# Residue replacements in a minibinder against a MarR family regulator

The target was a MarR family transcriptional regulator from Methanolacinia.

Target sequence: MQDILNKDIPLGGLFSIIYRSRNIYLNNSMNTTGLSQGQVFALITLSKENNITQDRIAELFYLDKGTVARAVRKLEDSGYICRTQDPDNRRAHRLSLTEKGEKILPYIKEIANKWDKDVCKGFSPEDLDKFNSLLRTICERSLLSAMEVPGYGDRL

Starting binder sequence: SFDDFFQRNLLIAFLLEQIIDIYEEGLDLDELRRLLDRFFEVAWLNPDYSEVRQEYQAIKASGTDDEEGLRAIVEALIEVRRRMRQ

Co-folded model of the target and the binder:
């Protein structure tokens, strides 16, 4: 590695390095699945509520019904989800994961967990607890700072 | 929590995919406006889209968010995604 870390890097620079390098890791890892990140979003949503309707998805995420219908059609065509007619409403379909969809989900969820394990490897539980506590405080202060930017609070 | 932020980033990607799909496959300007509004609402903390967000707000404020203006916004979003995948 050409040492991007050869000099004293201020705190904001360290966060930028972490943010961008994690994004590279996630993009590369997701490419191995053959799924787009939007498809992963839909699969994770279905994993949390089986037999959900398209109207419920639109409601949960504040989306147009047509937007959801198109996305569902593409996922169904790819073999990750299936639909059944709702016995209580013949014009509605309930969506669930296929066996293919259920098998890929543990792999997808492990992608994020593996990154955490790899970058935190070798730290004691006490050091990790202290670091996480400080980081959460910094996150809270960072969000407050972003909301205090002059003019932006007016929302243009 | 952390899982909520992971899902938020995936929702951002999902919304962008839908924006590009209707842009390429069958443009509905009203749906495009609603998708863009939703996208920038969800992506407010994402610095990669901040310049395009400012451009979108500017054309809305000036009343130039007609078809040509909205297409320009989508083309800018496609370019940002292309650079992020590089």
């Amino acid at each position: 590695m050409q040492d991007i870390l050869n000099k004293d890097i201020p705190l904001g620079g360290l966060f930028s390095i972490i943010y961008r390098s994690r994004n590279i890791y996630l993009n590369n890892s997701m490419n191995t699945t053959g799924l787009s990140q939007g498809q992963v979003f839909a699969l994770i949503t279905l994993s949390k509520e089986n037999n959900i309707t398209q109207d419920r998805i639109a409601e949960l995420f504040y989306l147009d019904k047509g937007t959801v219908a198109r996305a569902v059609r593409k996922l169904e065509d790819s073999g990750y989800i299936c639909r059944t007619q709702d016995p209580d409403n013949r014009r509605a379909h309930r969506l669930s994961l296929t066996e293919k969809g259920e098998k890929i989900l543990p792999y997808i969820k492990e992608i994020a967990n593996k990154w955490d394990k790899d970058v935190c490897k070798g730290f004691s539980p006490e050091d990790l607890d202290k670091f996480n506590s400080l980081l959460r405080t910094i996150c809270e202060r960072s969000l407050l700072s972003a909301m205090e930017v002059p003019g932006y609070g007016d929302r243009l | 929590s952390f899982d909520d932020f992971f899902q938020r980033n995936l929702l951002i990607a999902f919304l962008l995919e839908q924006i590009i799909d209707i842009y390429e496959e069958g443009l509905d300007l009203d749906e495009l406006r609603r998708l863009l509004d939703r996208f920038f609402e969800v992506a407010w903390l994402n610095p990669d889209y901040s310049e395009v967000r400012q451009e979108y707000q500017a054309i809305k404020a000036s009343g130039t968010d007609d078809e040509e203006g909205l297409r320009a916004i989508v083309e800018a979003l496609i370019e940002v995604r292309r650079r992020m995948r590089q």

All structures and binding effects described here were computed, and none was measured.

Trial 1. The binder replacements Q7R+Q18D+Q57E were predicted to be strongly harmful relative to the starting design, which served as the first reference. In the binder's first helix, Q7 had packed against target F41 and hydrogen-bonded to target K48, while Q18 lay against target T67. Q57 had no steady contact. The variant could not be placed reliably on the target. Arginine may have been repelled by K48, but its effect could not be separated from the others.

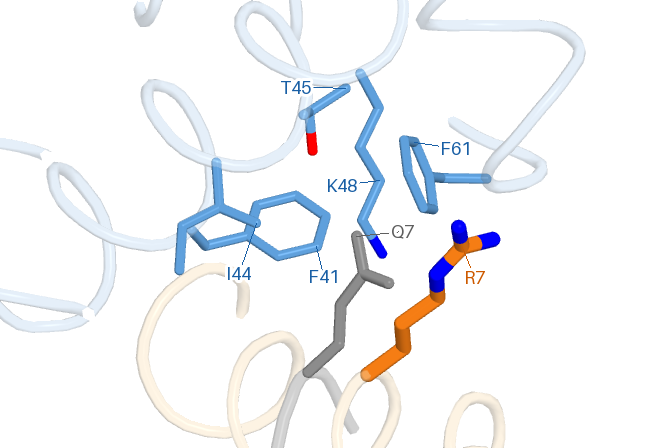
Q7R, with the variant laid onto the earlier design's pose, near target F41, T45, K48 and F61 (old side chain gray, new one orange, target residues blue). Here and below, any dashes link polar atoms that lie close in one sampled model; only those that persist from model to model count as bonds in the text.

Trial 2. A13D+I22L+N46D had a negative predicted effect. Binder D13 lay against target Q37 as alanine had, and position 22 still only grazed target R70. In a binder loop, D46 lost the hydrogen bond that N46 had made to target Y19. Binder D48 also lost its bond to Y19, and E25 its salt bridge to target K74. Placing another negative charge near D48 may have unsettled the loop.

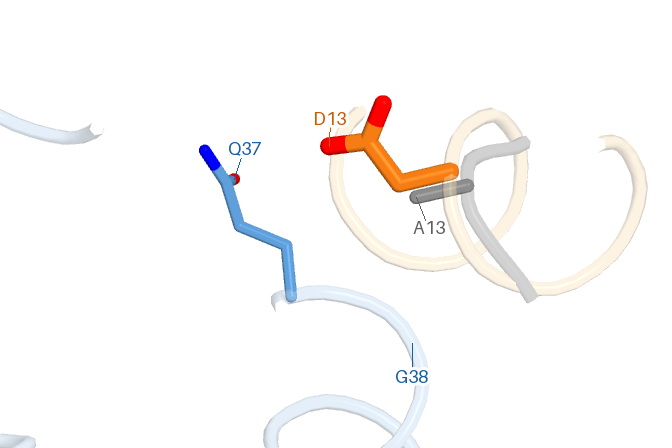
A13D beside target Q37 and G38.

Trial 3. Q7Y+L11N+A13L was predicted to be very harmful. No dependable pose emerged, so the new contacts were unknown. Binder Q7 and L11 had both rested on target F41, and A13 on target Q37. Polar asparagine is a poor substitute for leucine against an aromatic ring, which offered one possible explanation.

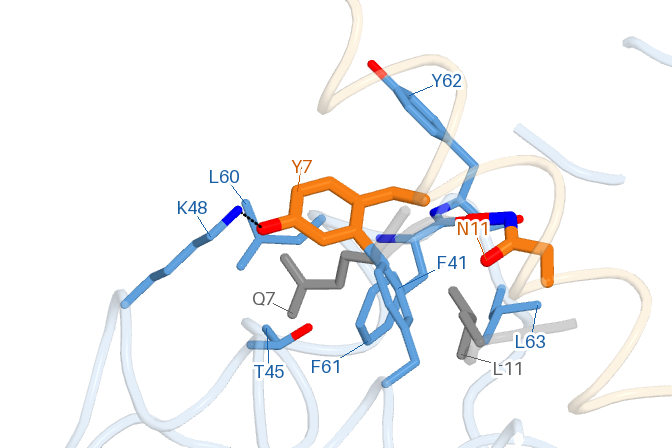
Q7Y+L11N near target F41, T45, K48, F61 and L63.

Trial 4. For L10F+L11E+Q18S, the predicted effect was strongly negative, and the binder's position was uncertain. Binder L10 had fitted against target Q37, V40 and F41, with L11 also on F41 and Q18 on target T67. A bulkier ring at 10 could have crowded the site, and a charge at 11 would be costly to bury.

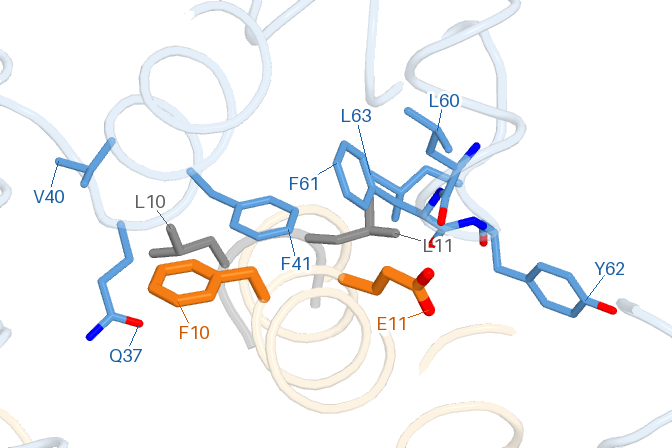
L10F+L11E near target Q37, V40, F41 and F61.

Trial 5. N9Q+D21E+R85Q was predicted to be helpful and became the reference. In the first helix, the longer Q9 brushed target R22, N23 and L26 as well as Q37, and E21 kept the salt bridge to target K74. Position 85 had no steady contact before or after. Elsewhere, binder Q7 gained packing on target F61 and L11 on target L156, although R38 came near the like-charged target R155. Extra reach with unchanged chemistry at 9 and 21 may have helped, but neither replacement was tested alone.

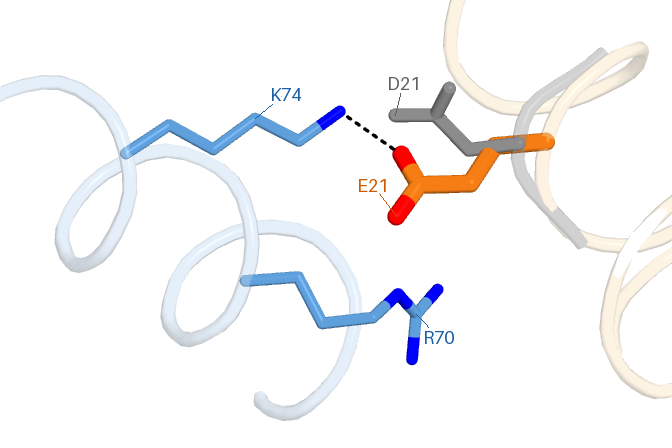
D21E beside target R70 and K74.

Trial 6. Q7E+R8Q+F14W was predicted to be highly harmful. Binder E7 formed a salt bridge with target K48 and touched I44, but gave up packing on F41 and F61 and a hydrogen bond to T45. Q8 lost the hold that R8 had on the target's C-terminal tail, through the G153 backbone and the L156 side chain. W14 kept most of the contacts of F14, apart from target T67. The new charge pair apparently could not make up for these losses.

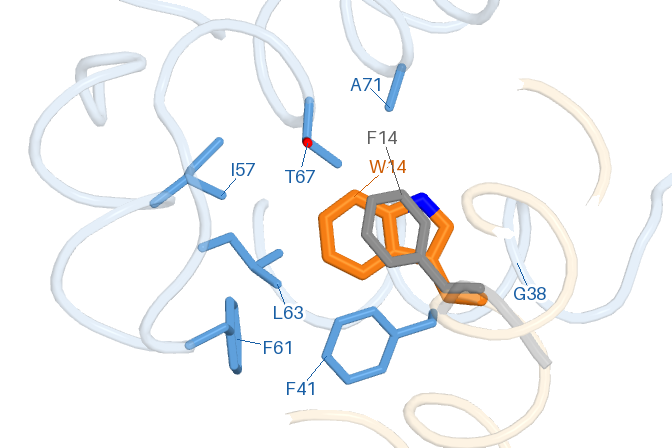
F14W among target G38, F41, L63, T67 and A71.

Trial 7. The predicted effect of Q7V+L10G+R38Q was large and negative. Binder V7 packed on target F41, I44 and F61 but could not hydrogen-bond to T45 or K48. G10 removed the side chain that had fitted against target Q37, V40 and F41, and glycine also tends to destabilize helices. In the second helix, Q38 lost the bond from R38 to the target F61 backbone and most of the contact with Y62. Binder E17 also lost its bond to the target G38 backbone.

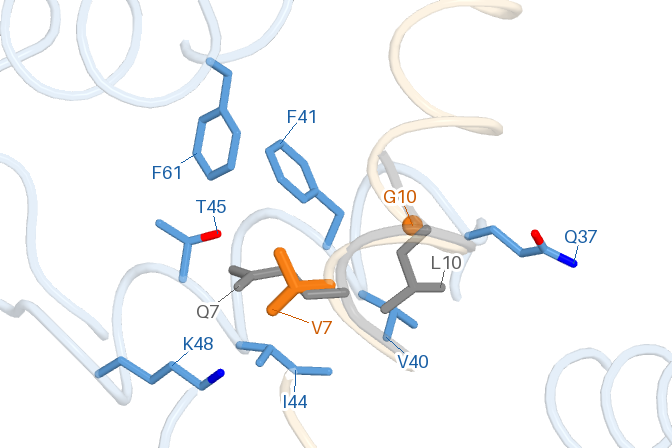
Q7V+L10G near target Q37, V40, F41, I44 and F61.

Trial 8. R8I+I22E+R34N was predicted to be strongly harmful. Binder I8 no longer held target G153 or L156, and N34, in the second helix, lost the salt bridge from R34 to target D64. Binder Q7 also slipped off target F41, T45 and F61. A new salt bridge from E22 to target R70 evidently did not compensate. Both arginines had probably supplied useful reach as well as hydrogen-bond donors.

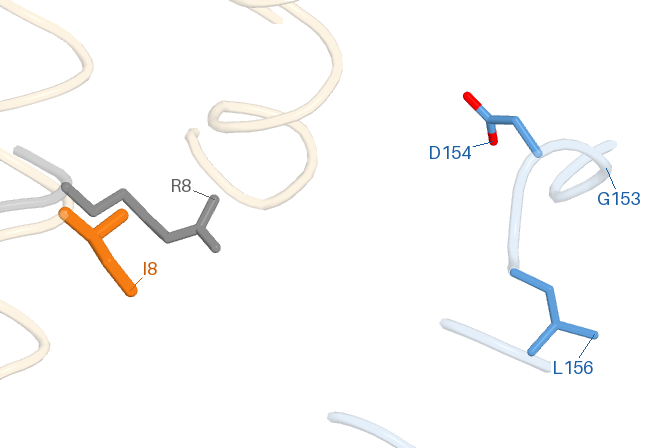
R8I near target G153, D154 and L156.

Trial 9. E21D+I22L+W44R was predicted to be harmful. The shorter binder D21 still paired with target K74, and L22 remained marginal at target R70. In the binder loop, W44 had packed on target V149, whereas R44 found no steady partner. Neighboring L45 left target L143, and binder Q7 lost target T45 and F61. The losses were too scattered to assign to one replacement.

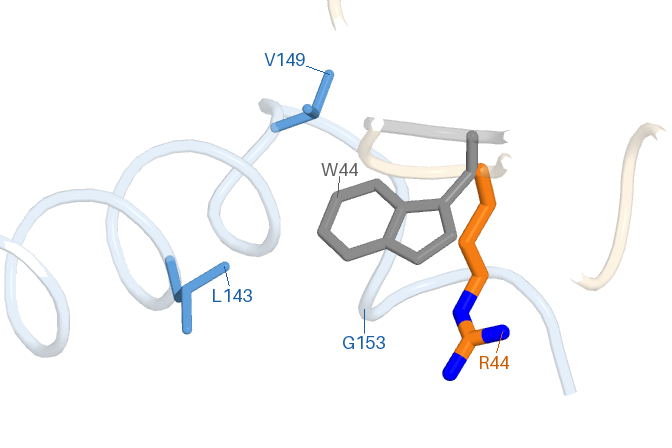
W44R near target L143, V149 and G153.

Trial 10. F2W+Q18M+W44N had a strongly negative predicted effect. At the start of the first helix, F2 had packed on target D116, while the larger W2 only skimmed target R22. M18 kept the contact with target T67 but lacked glutamine's polar amide. N44 left target V149 and only grazed L156, and binder L45 lost target L143. Reduced packing at both the binder's N-terminus and its loop may have contributed.

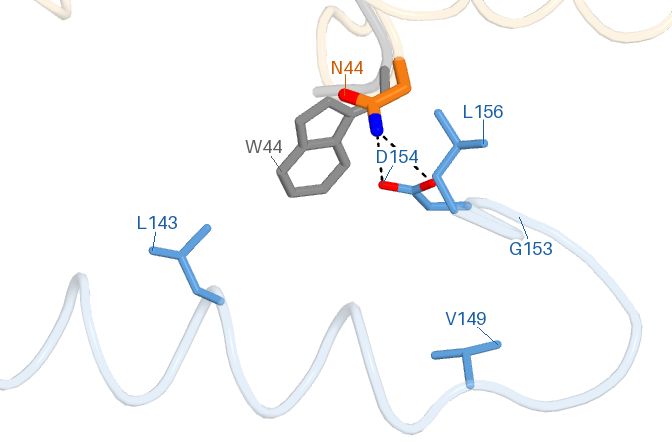
W44N near target L143, V149, G153 and L156.

Trial 11. D3G+R38K+D48S was predicted to be harmful. Binder G3 lost only a faint contact with target K48. K38 kept the positive charge but lost the bond to the target F61 backbone and the packing on Y62, suggesting that arginine's longer, flat-ended side chain mattered. In the loop, S48 lost both the hydrogen bond to target Y19 and the salt bridge to target R20 that D48 had made.

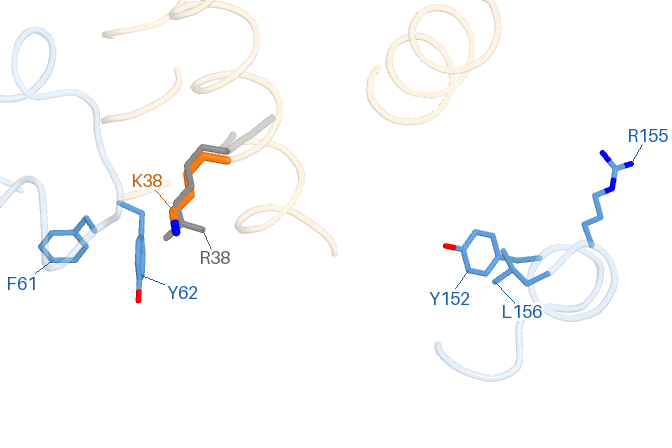
R38K near target F61, Y62 and R155.

Trial 12. For Q7Y+W44R+V80A, the predicted effect was positive, and this variant became the reference. Binder Y7 packed on target F41, I44, T45 and F61 and kept a hydrogen bond to T45, though not to K48. A ring bearing a hydroxyl seemed well matched to this mostly nonpolar patch. Binder F6 also gained packing on target L26, L11 on target F61, and Q85 on target N27. R44 traded target V149 for light contact with Y152 and G153, while position 80 remained without steady contact. Y7 was the likeliest contributor, although it was not isolated. The result suggested that the setbacks in trials 3 and 9 depended on the replacements accompanying Q7Y and W44R.

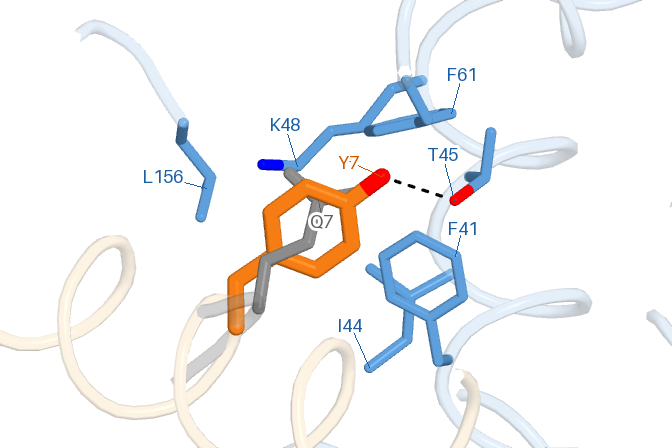
Q7Y among target F41, I44, T45, K48 and F61.

Trial 13. L11I+E17Q+L35M was predicted to be very harmful, despite its conservative chemistry, and yielded no trustworthy pose. Binder L11 had packed on target F41 and F61, E17 had hydrogen-bonded to target S36 and the G38 backbone, and L35 had only brushed target L63 and T67. Isoleucine branches closer to the backbone and may have fitted poorly. Neutral glutamine may also have been a weaker hydrogen-bond acceptor than glutamate.

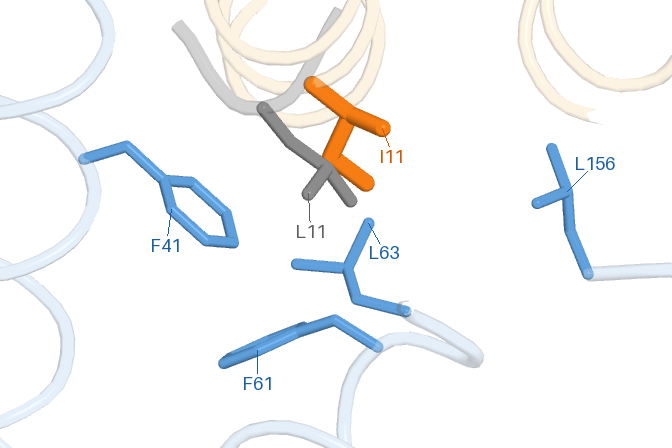
L11I near target F41, F61, L63 and L156.

Trial 14. F14Y+Q18M+Q86L had a large negative predicted effect. Binder Y14 stayed on target G38, F41 and L63 but exchanged A71 for F61, while M18 moved from target T67 to R70 and A71. Terminal L86 lost a faint contact with target I24. Binder Y7 and R38 both lost their hold on target F61. The added hydroxyl at 14 may have been hard to accommodate in a nonpolar pocket, shifting nearby contacts.

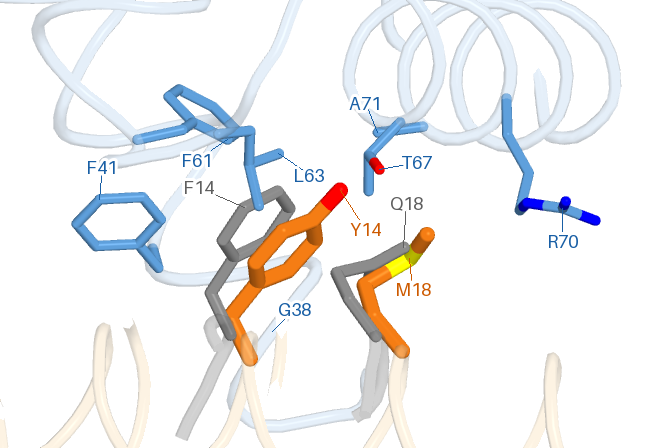
F14Y+Q18M among target G38, F41, L63, T67, R70 and A71.

Trial 15. I19A+L27R+M84A was predicted to be harmless, with about the same result as the reference, which was retained. Binder positions 19 and 27 had no steady target contact before or after, and position 84, in the fourth helix, only grazed target N23 with either side chain. Their minor part in the interface probably explained this tolerance.

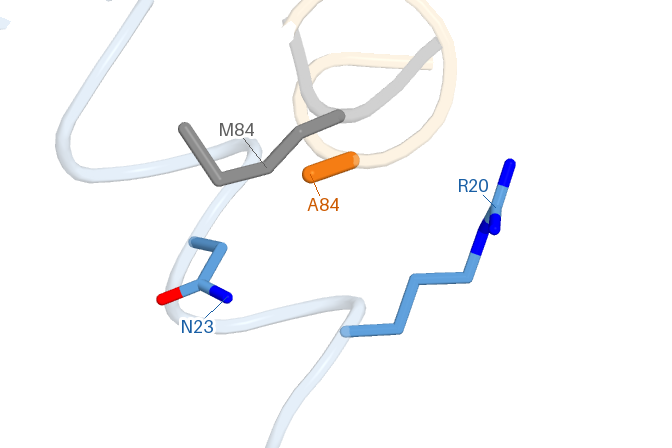
M84A near target R20 and N23.

Trial 16. L10Y+F14I+E31Q was predicted to be strongly harmful, and the variant could not be positioned with confidence. Binder L10 and F14 had both packed on target F41. A larger residue at 10 and a smaller, branched one at 14 may have spoiled that fit. In the second helix, Q31 removed a negative charge near target D64, but that charge had also formed a salt bridge with target R70.

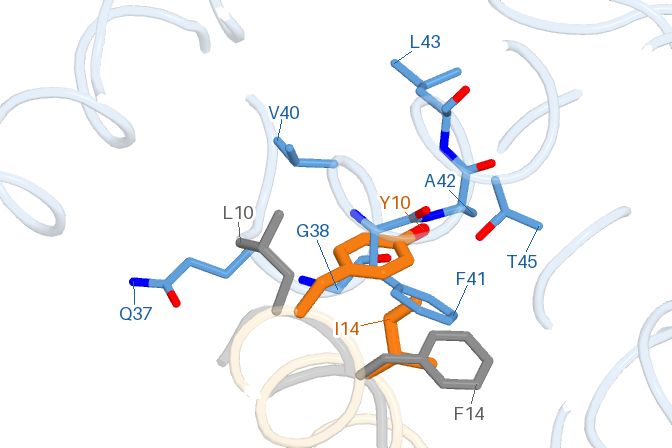
L10Y+F14I, with the variant laid onto the earlier design's pose, near target Q37, G38, V40 and F41.

The best design was the trial 12 variant, which carried Q7Y+N9Q+D21E+W44R+V80A+R85Q. It was predicted to bind better than the starting design, and its interface was modelled with confidence.

Final binder sequence: SFDDFFYRQLLIAFLLEQIIEIYEEGLDLDELRRLLDRFFEVARLNPDYSEVRQEYQAIKASGTDDEEGLRAIVEALIEARRRMQQ

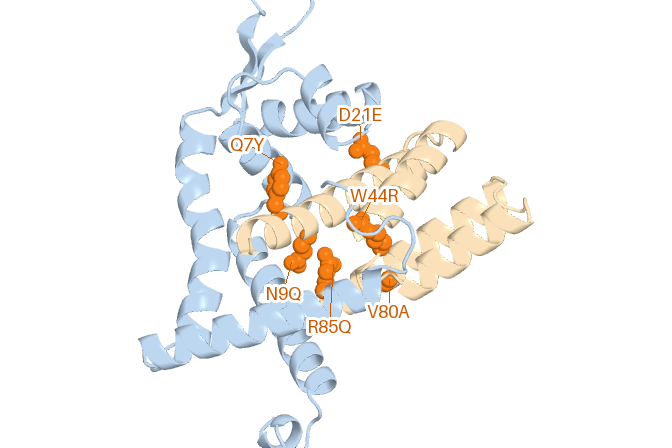
The final complex, with the target pale blue, the binder pale orange and the side chains that differ from the start as orange spheres.

The predictions favored a first helix presenting a closely fitted nonpolar face to target F41 and its neighbors. This meant leucines at binder positions 10 and 11, phenylalanine at 14, and tyrosine at 7 to combine packing with a hydrogen bond to target T45. Binder F2 and F6 extended this face to target D116 and L26.

Around that core, the favored design used long polar side chains: binder R8 on target L156, Q9 on N23, E17 on S36 and G38, Q18 on T67, and E21 on K74. The second helix added binder E31 on target T67 and R70, R34 on D64, and R38 on F61 and Y62. In the loop, binder N46 and D48 hydrogen-bonded to target Y19.

The predictions argued against changing size, shape or polarity at binder positions 10, 11 and 14, replacing the arginines at 8, 34 and 38, or giving up core packing for a new salt bridge. Positions 19, 27 and 84 appeared tolerant. Because every trial combined replacements, these preferences for individual positions remained inferences.